# Side-chain swaps in a minibinder against a DUF952 domain-containing protein

The target is a DUF952 domain-containing protein from Chlorarachniophyceae.

Target sequence: MAQKQEIIYHMLEKKEWAACEGKEYYPKTYKQDGFTHATGEAKFLIKIANMFYKESKEEWVCIAIDTNKLKAEVKWEAPAPVGNKKGDESEPKVLFPHIYGPILHAEVVKVYPIVRCDKGEFLSIEGL

Starting binder: SKEEAEAFEKAAKKLKALLKEKGHDEAAEILQKVRERARENGYLFLGMLNAYLRRVYKEYILNQ

The predicted pose of the binder on its target:
Amino acid sequence: MAQKQEIIYHMLEKKEWAACEGKEYYPKTYKQDGFTHATGEAKFLIKIANMFYKESKEEWVCIAIDTNKLKAEVKWEAPAPVGNKKGDESEPKVLFPHIYGPILHAEVVKVYPIVRCDKGEFLSIEGL
Amino acid sequence: SKEEAEAFEKAAKKLKALLKEKGHDEAAEILQKVRERARENGYLFLGMLNAYLRRVYKEYILNQ
Repeated sequence: MAQKQEIIYHMLEKKEWAACEGKEYYPKTYKQDGFTHATGEAKFLIKIANMFYKESKEEWVCIAIDTNKLKAEVKWEAPAPVGNKKGDESEPKVLFPHIYGPILHAEVVKVYPIVRCDKGEFLSIEGL
Repeated sequence: SKEEAEAFEKAAKKLKALLKEKGHDEAAEILQKVRERARENGYLFLGMLNAYLRRVYKEYILNQ
């Protein structure tokens, strides 16, 4: 069963989003990853932010992307397997949306501020 | 899985050592913090963790 969402989420620095108005947006990680990481389920966003972005001192936002407006291809992918493991193909896997191409402002339906404490912990996403 | 988490830790340990050898102490410290947070969260998001290791390796080891 395909895990397909009408709305997917991506987190970035507020200044990055402001700087790409009228332009194609690619995250700083795009060159190395070959795609943009996004999230289909909002409940994971704060954990992801605290895992990877805690060292950033910036303000962050979460953009809600309408997959029906997005021109870039979205592939719902699991982590790449290591080795050949046969025999348990019924085991459920969580798929994450990967965006192969840029994101445009017109493709985003909402921008949510992300709340951080003074020590840098990501606490919540306002309005989400 | 437990096997995937062990593979991540082995790769991360090796990469941390390489970063320190090459003089990238700040990147090594950040990597160590990411490892600690991964452990605390039961290695949720292993795919993103492995991508993170690949990004760090490409940025600091391959781009010399």

All structures and binding outcomes here are computational predictions, and none has been measured.

## Trial 1: F45I

Binder F45, in a loop, rests against target F44, K47, I48, M51 and F96. Given F45I, the model expects diminished binding, so the starting design remains the current lead. Isoleucine touches target I48, M51 and F52 but misses F44, K47 and F96, and binder R37 loses a hydrogen bond to the target's N50 backbone. A compact, branched side chain probably cannot span this largely nonpolar patch as a ring does.

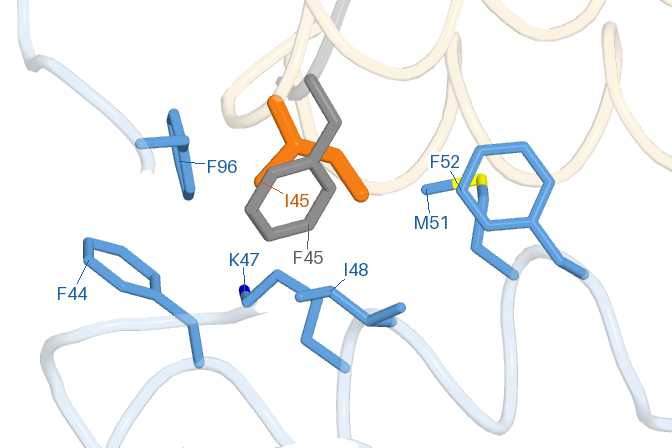
F45I beside target F44, K47, I48, M51, F52 and F96, with the old side chain gray, the new one orange and target residues blue. Throughout, dashed lines are the polar contacts of just the one model drawn; the text goes by what most predictions agree on, which may be fewer bonds.

## Trial 2: L49M

Binder L49, in helix 3, lies against target M51 and F52. Relative to the current lead, L49M is predicted to bind worse and is dropped. Methionine keeps both partners, and binder V34 gains contact with target F52, so the contacts do not explain the decline. Leucine's less flexible shape may simply fit better.

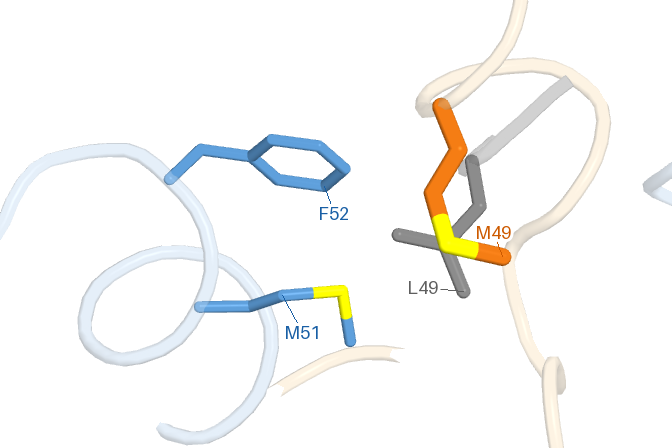
L49M beside target M51 and F52.

## Trial 3: I30Y, R37F and F45Y

In binder helix 2, I30 touches target E55. Binder R37 forms a salt bridge with that glutamate, hydrogen-bonds to the backbone of target N50 and M51, and leans on M51 and K54. Binder F45 covers the nonpolar patch. After these three swaps, the binder is expected to bind far more loosely, and they are discarded. The model cannot place it reliably. Phenylalanine cannot supply arginine's polar bonds, though any of the swaps could be responsible.

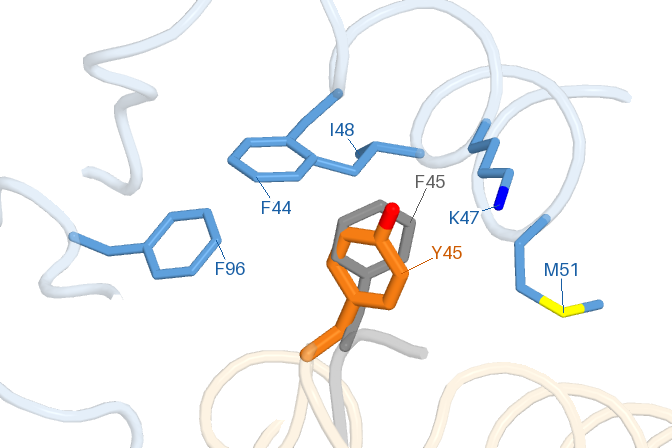
F45Y with target F44, K47, I48, M51 and F96.

## Trial 4: E3I, R37D and A38I

Binder E3 grazes target K85, binder A38 grazes target M51, and binder R37 pairs with target E55. Together the swaps make predicted binding much weaker, with no dependable pose, and the current lead stands. Aspartate would put a negative charge near target E55, a plausible cause that this combined trial cannot isolate.

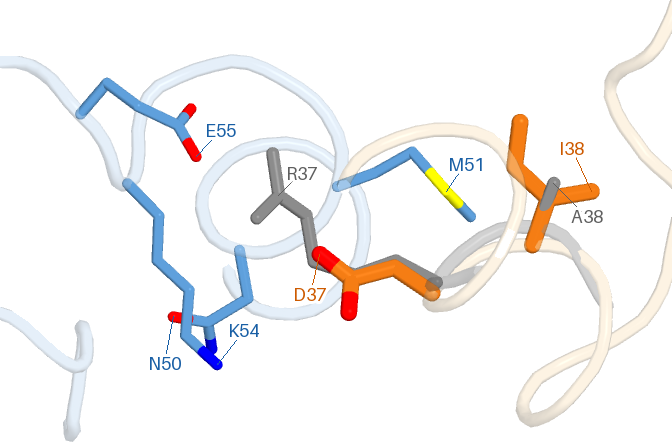
R37D and A38I, overlaid on the earlier design's pose, near target N50, M51, K54 and E55.

## Trial 5: R35I, M48E and E59Q

Binder R35 has no lasting target contact. In helix 3, binder M48 sits against target I48, F52 and F96, while binder E59 brushes target Q32. Introduced together, the swaps improve predicted binding, and this variant becomes the current lead.

Binder I35 still makes no lasting contact, E48 touches target F52, and Q59 settles against target Q32. Binder R55 gains a hydrogen bond to target H37, and the backbone of binder Q64 gains one to target Q32. These polar links may outweigh the lost nonpolar packing, but this trial alone credits no single swap.

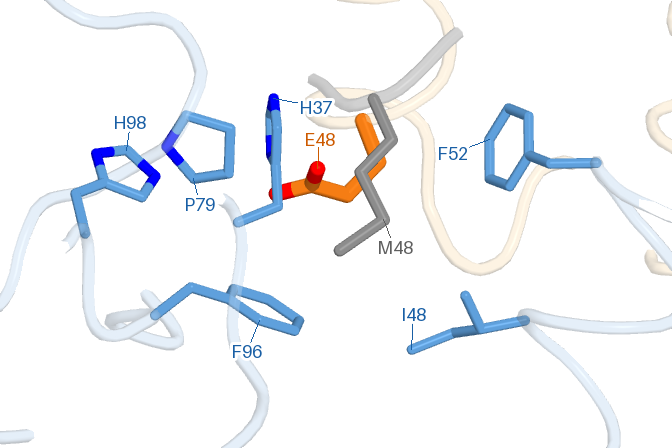
M48E among target H37, I48, F52, P79, F96 and H98.

## Trial 6: A5P

Binder A5, in helix 1, makes no persistent contact with the target. With A5P, the binder outperforms the current lead in the prediction and takes its place. Proline makes no persistent contact either, so the interface offers no explanation. It may steady the start of the helix, where proline is often tolerated.

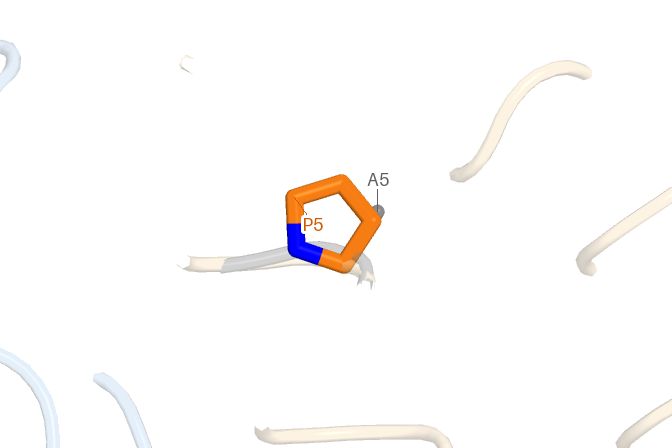
A5P, with no target residue near enough to be drawn.

## Trial 7: E4D, V34A and R54P

Binder E4 lies against the like-charged target D88, binder V34 skims target M51 and F52, and binder R54 hydrogen-bonds to the target's A80 backbone. Given these swaps, the model expects greatly diminished binding, and none is kept. No reliable pose emerges. Proline within helix 3 could distort the helix as well as remove that bond, though the other swaps may contribute.

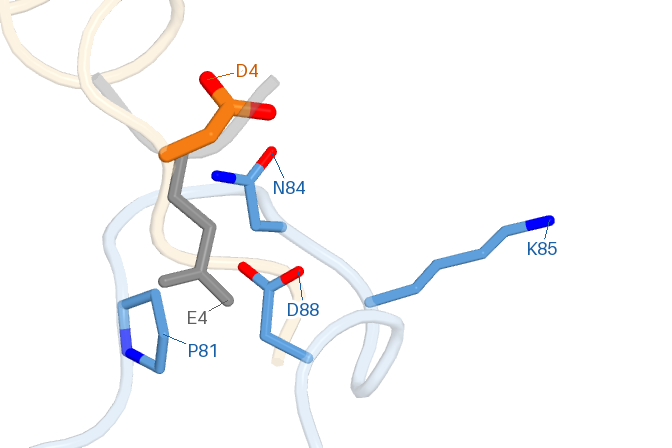
E4D, overlaid on the earlier design's pose, near target P81, N84, K85 and D88.

## Trial 8: E48M

Binder E48 touches target F52 and F96 in the current lead, and this swap restores the original methionine. Relative to that lead, E48M is predicted to bind far worse, so glutamate stays.

Methionine regains target I48, but the hydrogen bonds from binder R55 to target H37 and from binder Q64 to target Q32 vanish, as does binder N50's contact with target V82. This isolated reversal suggests that glutamate drove much of the gain in trial 5, perhaps by seating helix 3 so that its polar bonds can form.

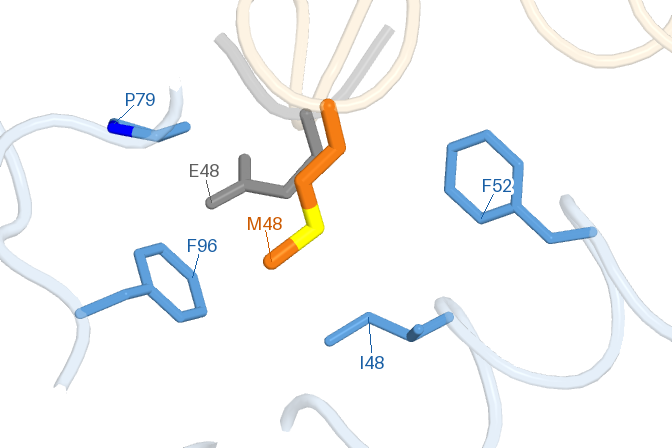
E48M beside target I48, F52, P79 and F96.

## Trial 9: I30N

Binder I30 rests on target E55. After I30N, the binder is expected to bind much more loosely, and the swap is dropped. Asparagine only brushes E55. That small change hardly explains so large an effect, so isoleucine may also support helix 2, where asparagine is a poorer helix former.

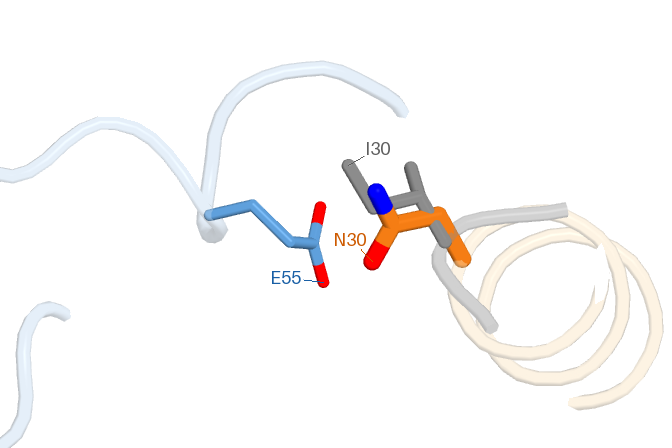
I30N beside target E55.

## Trial 10: S1D, A38P and K58R

Binder S1 and A38 lightly touch target D88 and M51, respectively. Binder K58 lies along target Q32 and hydrogen-bonds to its backbone. The swaps make computed binding far weaker, leaving the pose uncertain and the current lead unchanged. Proline inside helix 2 is a natural suspect, but the effects cannot be separated.

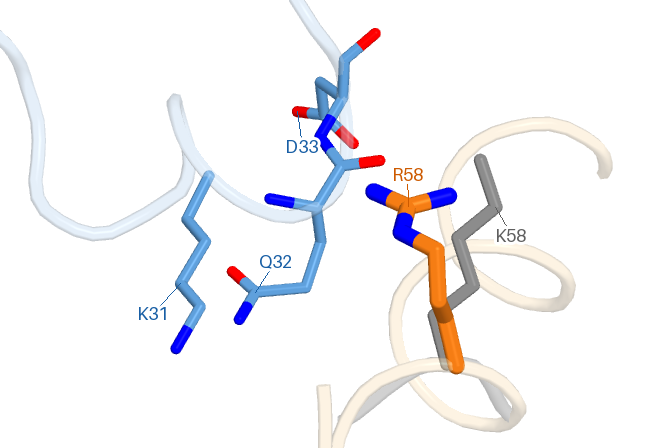
K58R, overlaid on the earlier design's pose, near target K31, Q32 and D33.

## Trial 11: L49K

Binder L49 still sits against target M51 and F52. When introduced into this binder, L49K severely impairs predicted binding and is rejected. The model finds no convincing placement. Burying a charge against these two nonpolar residues is probably costly, and the earlier methionine result suggests that shape matters here too.

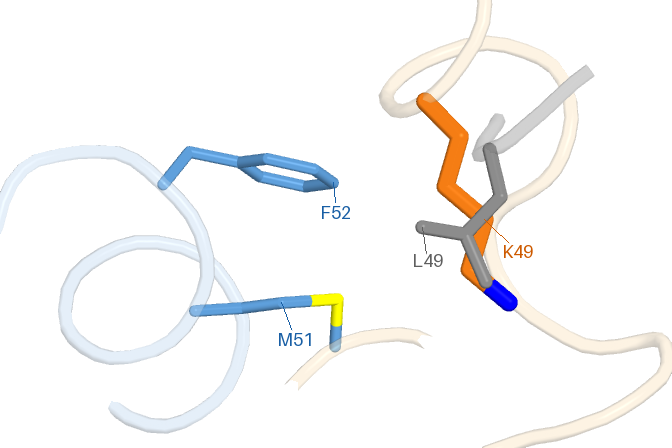
L49K with target M51 and F52.

## Trial 12: F45E, E48I and K58P

Binder F45 contacts target F44, K47, I48 and F96, binder E48 contacts target F52 and F96, and binder K58 bonds to the target's Q32 backbone. The variant falls far short of the current lead in the model and is set aside. Its pose is unresolved. Charging the nonpolar patch, removing the glutamate and putting proline in helix 3 could each do harm.

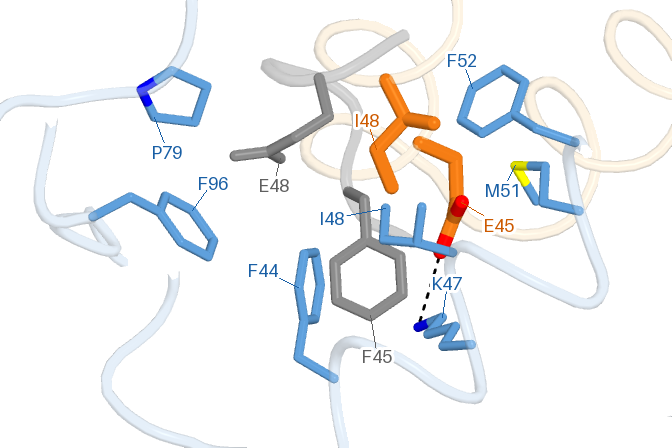
F45E and E48I with target F44, K47, I48, M51, F52, P79 and F96.

## Trial 13: A51I

Binder A51, in helix 3, only just reaches target H37. Given A51I, the model expects improved binding, and the variant becomes the current lead. Isoleucine fits against both target F35 and H37. Its larger nonpolar side chain probably fills space beside these rings that alanine leaves empty.

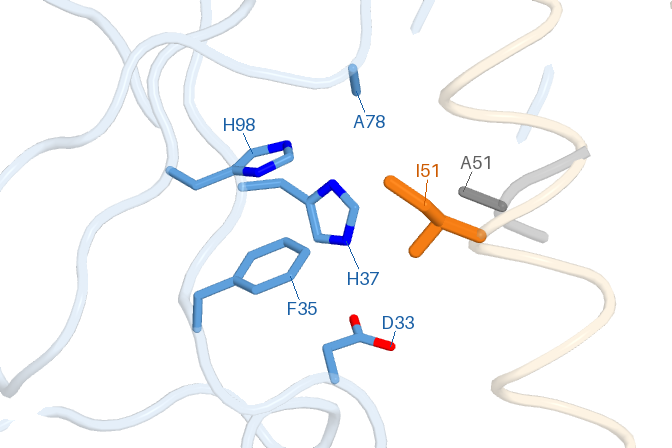
A51I near target D33, F35, H37, A78 and H98.

## Trial 14: E3Y, F45L and L49Q

Binder E3 now grazes target P79, while binder F45 and L49 hold their nonpolar contacts. Relative to the current lead, this variant is predicted to bind far worse and is discarded.

Binder Y3 brushes target D88. Binder L45 touches target K47, I48 and M51 but misses F44 and F96, and binder Q49 keeps target M51 and F52. A new hydrogen bond from binder N50 to the target's A80 backbone does not compensate. Losing the ring and making position 49 polar may both contribute.

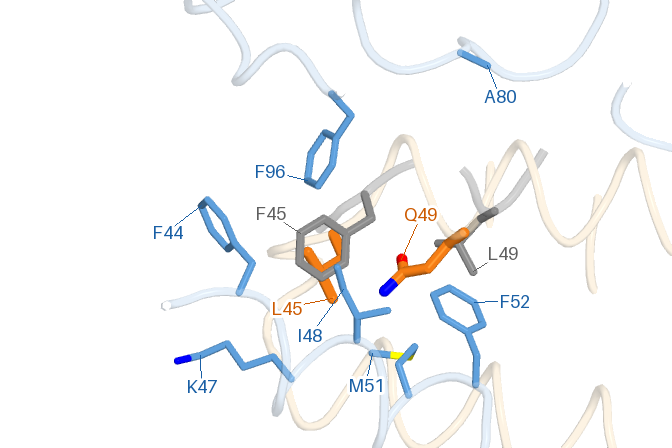
F45L and L49Q among target F44, K47, I48, M51, F52, A80 and F96.

## Trial 15: Y43M, E48V and I51N

Binder Y43 has no stable target contact. In the current lead, binder E48 hydrogen-bonds to target H37 and H98 while touching F52 and F96, and binder I51 lies on target F35 and H37. After these swaps, modelled binding is far looser, and none is retained.

Binder M43 stays out of steady contact, V48 keeps only target F52, and N51 scarcely reaches target F35 and H37. Lost hydrogen bonds and thinner packing around the histidines probably share the blame.

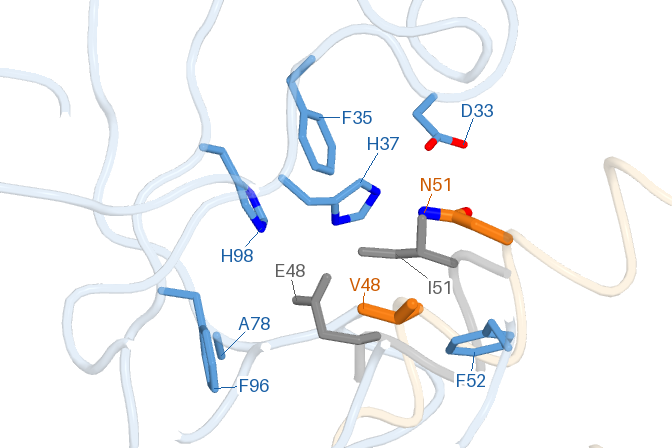
E48V and I51N near target D33, F35, H37, F52, A78, F96 and H98.

## Trial 16: F45G

Binder F45 spans target F44, K47, I48 and F96. F45G makes predicted binding weaker, so phenylalanine stays. Glycine merely brushes target F96. Binder L44 now meets target F44, binder N41 moves from target M51 to K47, and binder K58 loses its packing against target Q32. The neighbors may partly cover for the missing ring, which could explain why the penalty is not larger.

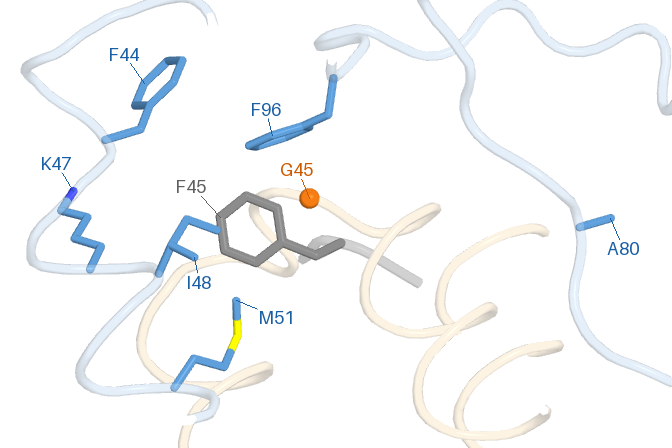
F45G beside target F44, K47, I48, M51, A80 and F96.

## Trial 17: A38V, L44R and R55S

Binder A38 skims target M51, and binder L44 skims target K47 and M51. Binder R55 lies against target T29, Q32 and D33, with a salt bridge to D33 and a hydrogen bond to H37. Introduced together, the swaps greatly impair predicted binding and are dropped.

Binder V38 meets target M51 and F52, R44 has no lasting contact, and S55 only grazes target T29. The binder shifts, its F45 and E48 leaving target F96 and its L49 leaving target M51. Losing arginine's polar anchor could explain this, as could crowding by valine.

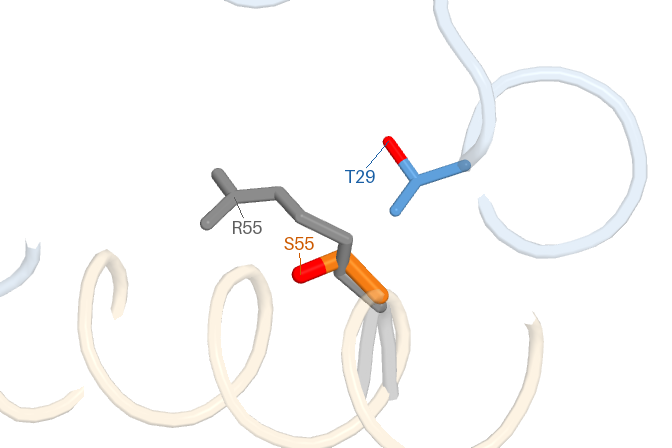
R55S near target T29, with the old binder overlaid on the new pose.

## Trial 18: A38G, L46M and Q64M

Binder A38 and L46 lightly touch target M51 and A80, respectively, and the backbone of binder Q64 hydrogen-bonds to target Q32. The variant markedly underperforms the current lead in the prediction and is not kept.

Binder G38 still brushes target M51, M46 reaches target V82, and M64 preserves the backbone bond. However, binder I30 loses target E55 and binder E48 loses target F96. Glycine may loosen helix 2, but no single cause is established.

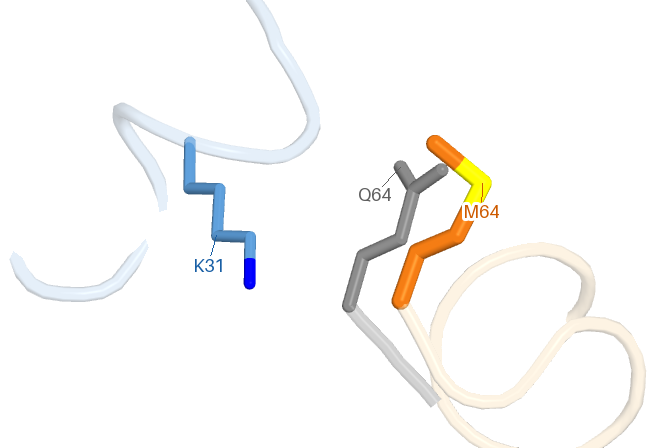
Q64M near target K31.

## What this target wants from a binder

The best design comes from trial 13 and carries A5P, R35I, M48E, A51I and E59Q. It is predicted to bind far better than the starting design, and its interface is modelled with confidence.

Final binder: SKEEPEAFEKAAKKLKALLKEKGHDEAAEILQKVIERARENGYLFLGELNIYLRRVYKQYILNQ

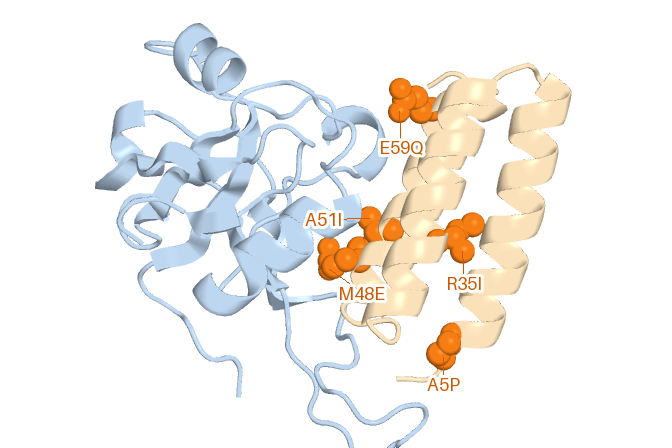
The final complex, with the target pale blue, the binder pale orange and side chains that differ from the start as orange spheres.

The predictions favor a well-fitted nonpolar center. Binder position 45 prefers phenylalanine across target F44, K47, I48 and F96. Position 49 prefers leucine against target M51 and F52, with binder Y52 also resting on F52. Position 51 benefits from isoleucine against target F35 and H37. Beside these, position 48 favors glutamate, which hydrogen-bonds to target H37 and H98, even though methionine offers more nonpolar contact.

At one edge, binder R37 pairs with target E55, and binder I30 rests against the same glutamate. At the other, binder R55 engages target D33 and H37, while binder K58, Q59 and Q64 gather around target Q32. Both arginines look worth keeping, although they are replaced only alongside other swaps.

The predictions argue against removing the ring at binder position 45, placing lysine at 49, returning to methionine at 48 or putting asparagine at 30. Proline is favored at position 5, near the start of helix 1, but every combination that places it within helix 2 or 3 fares much worse.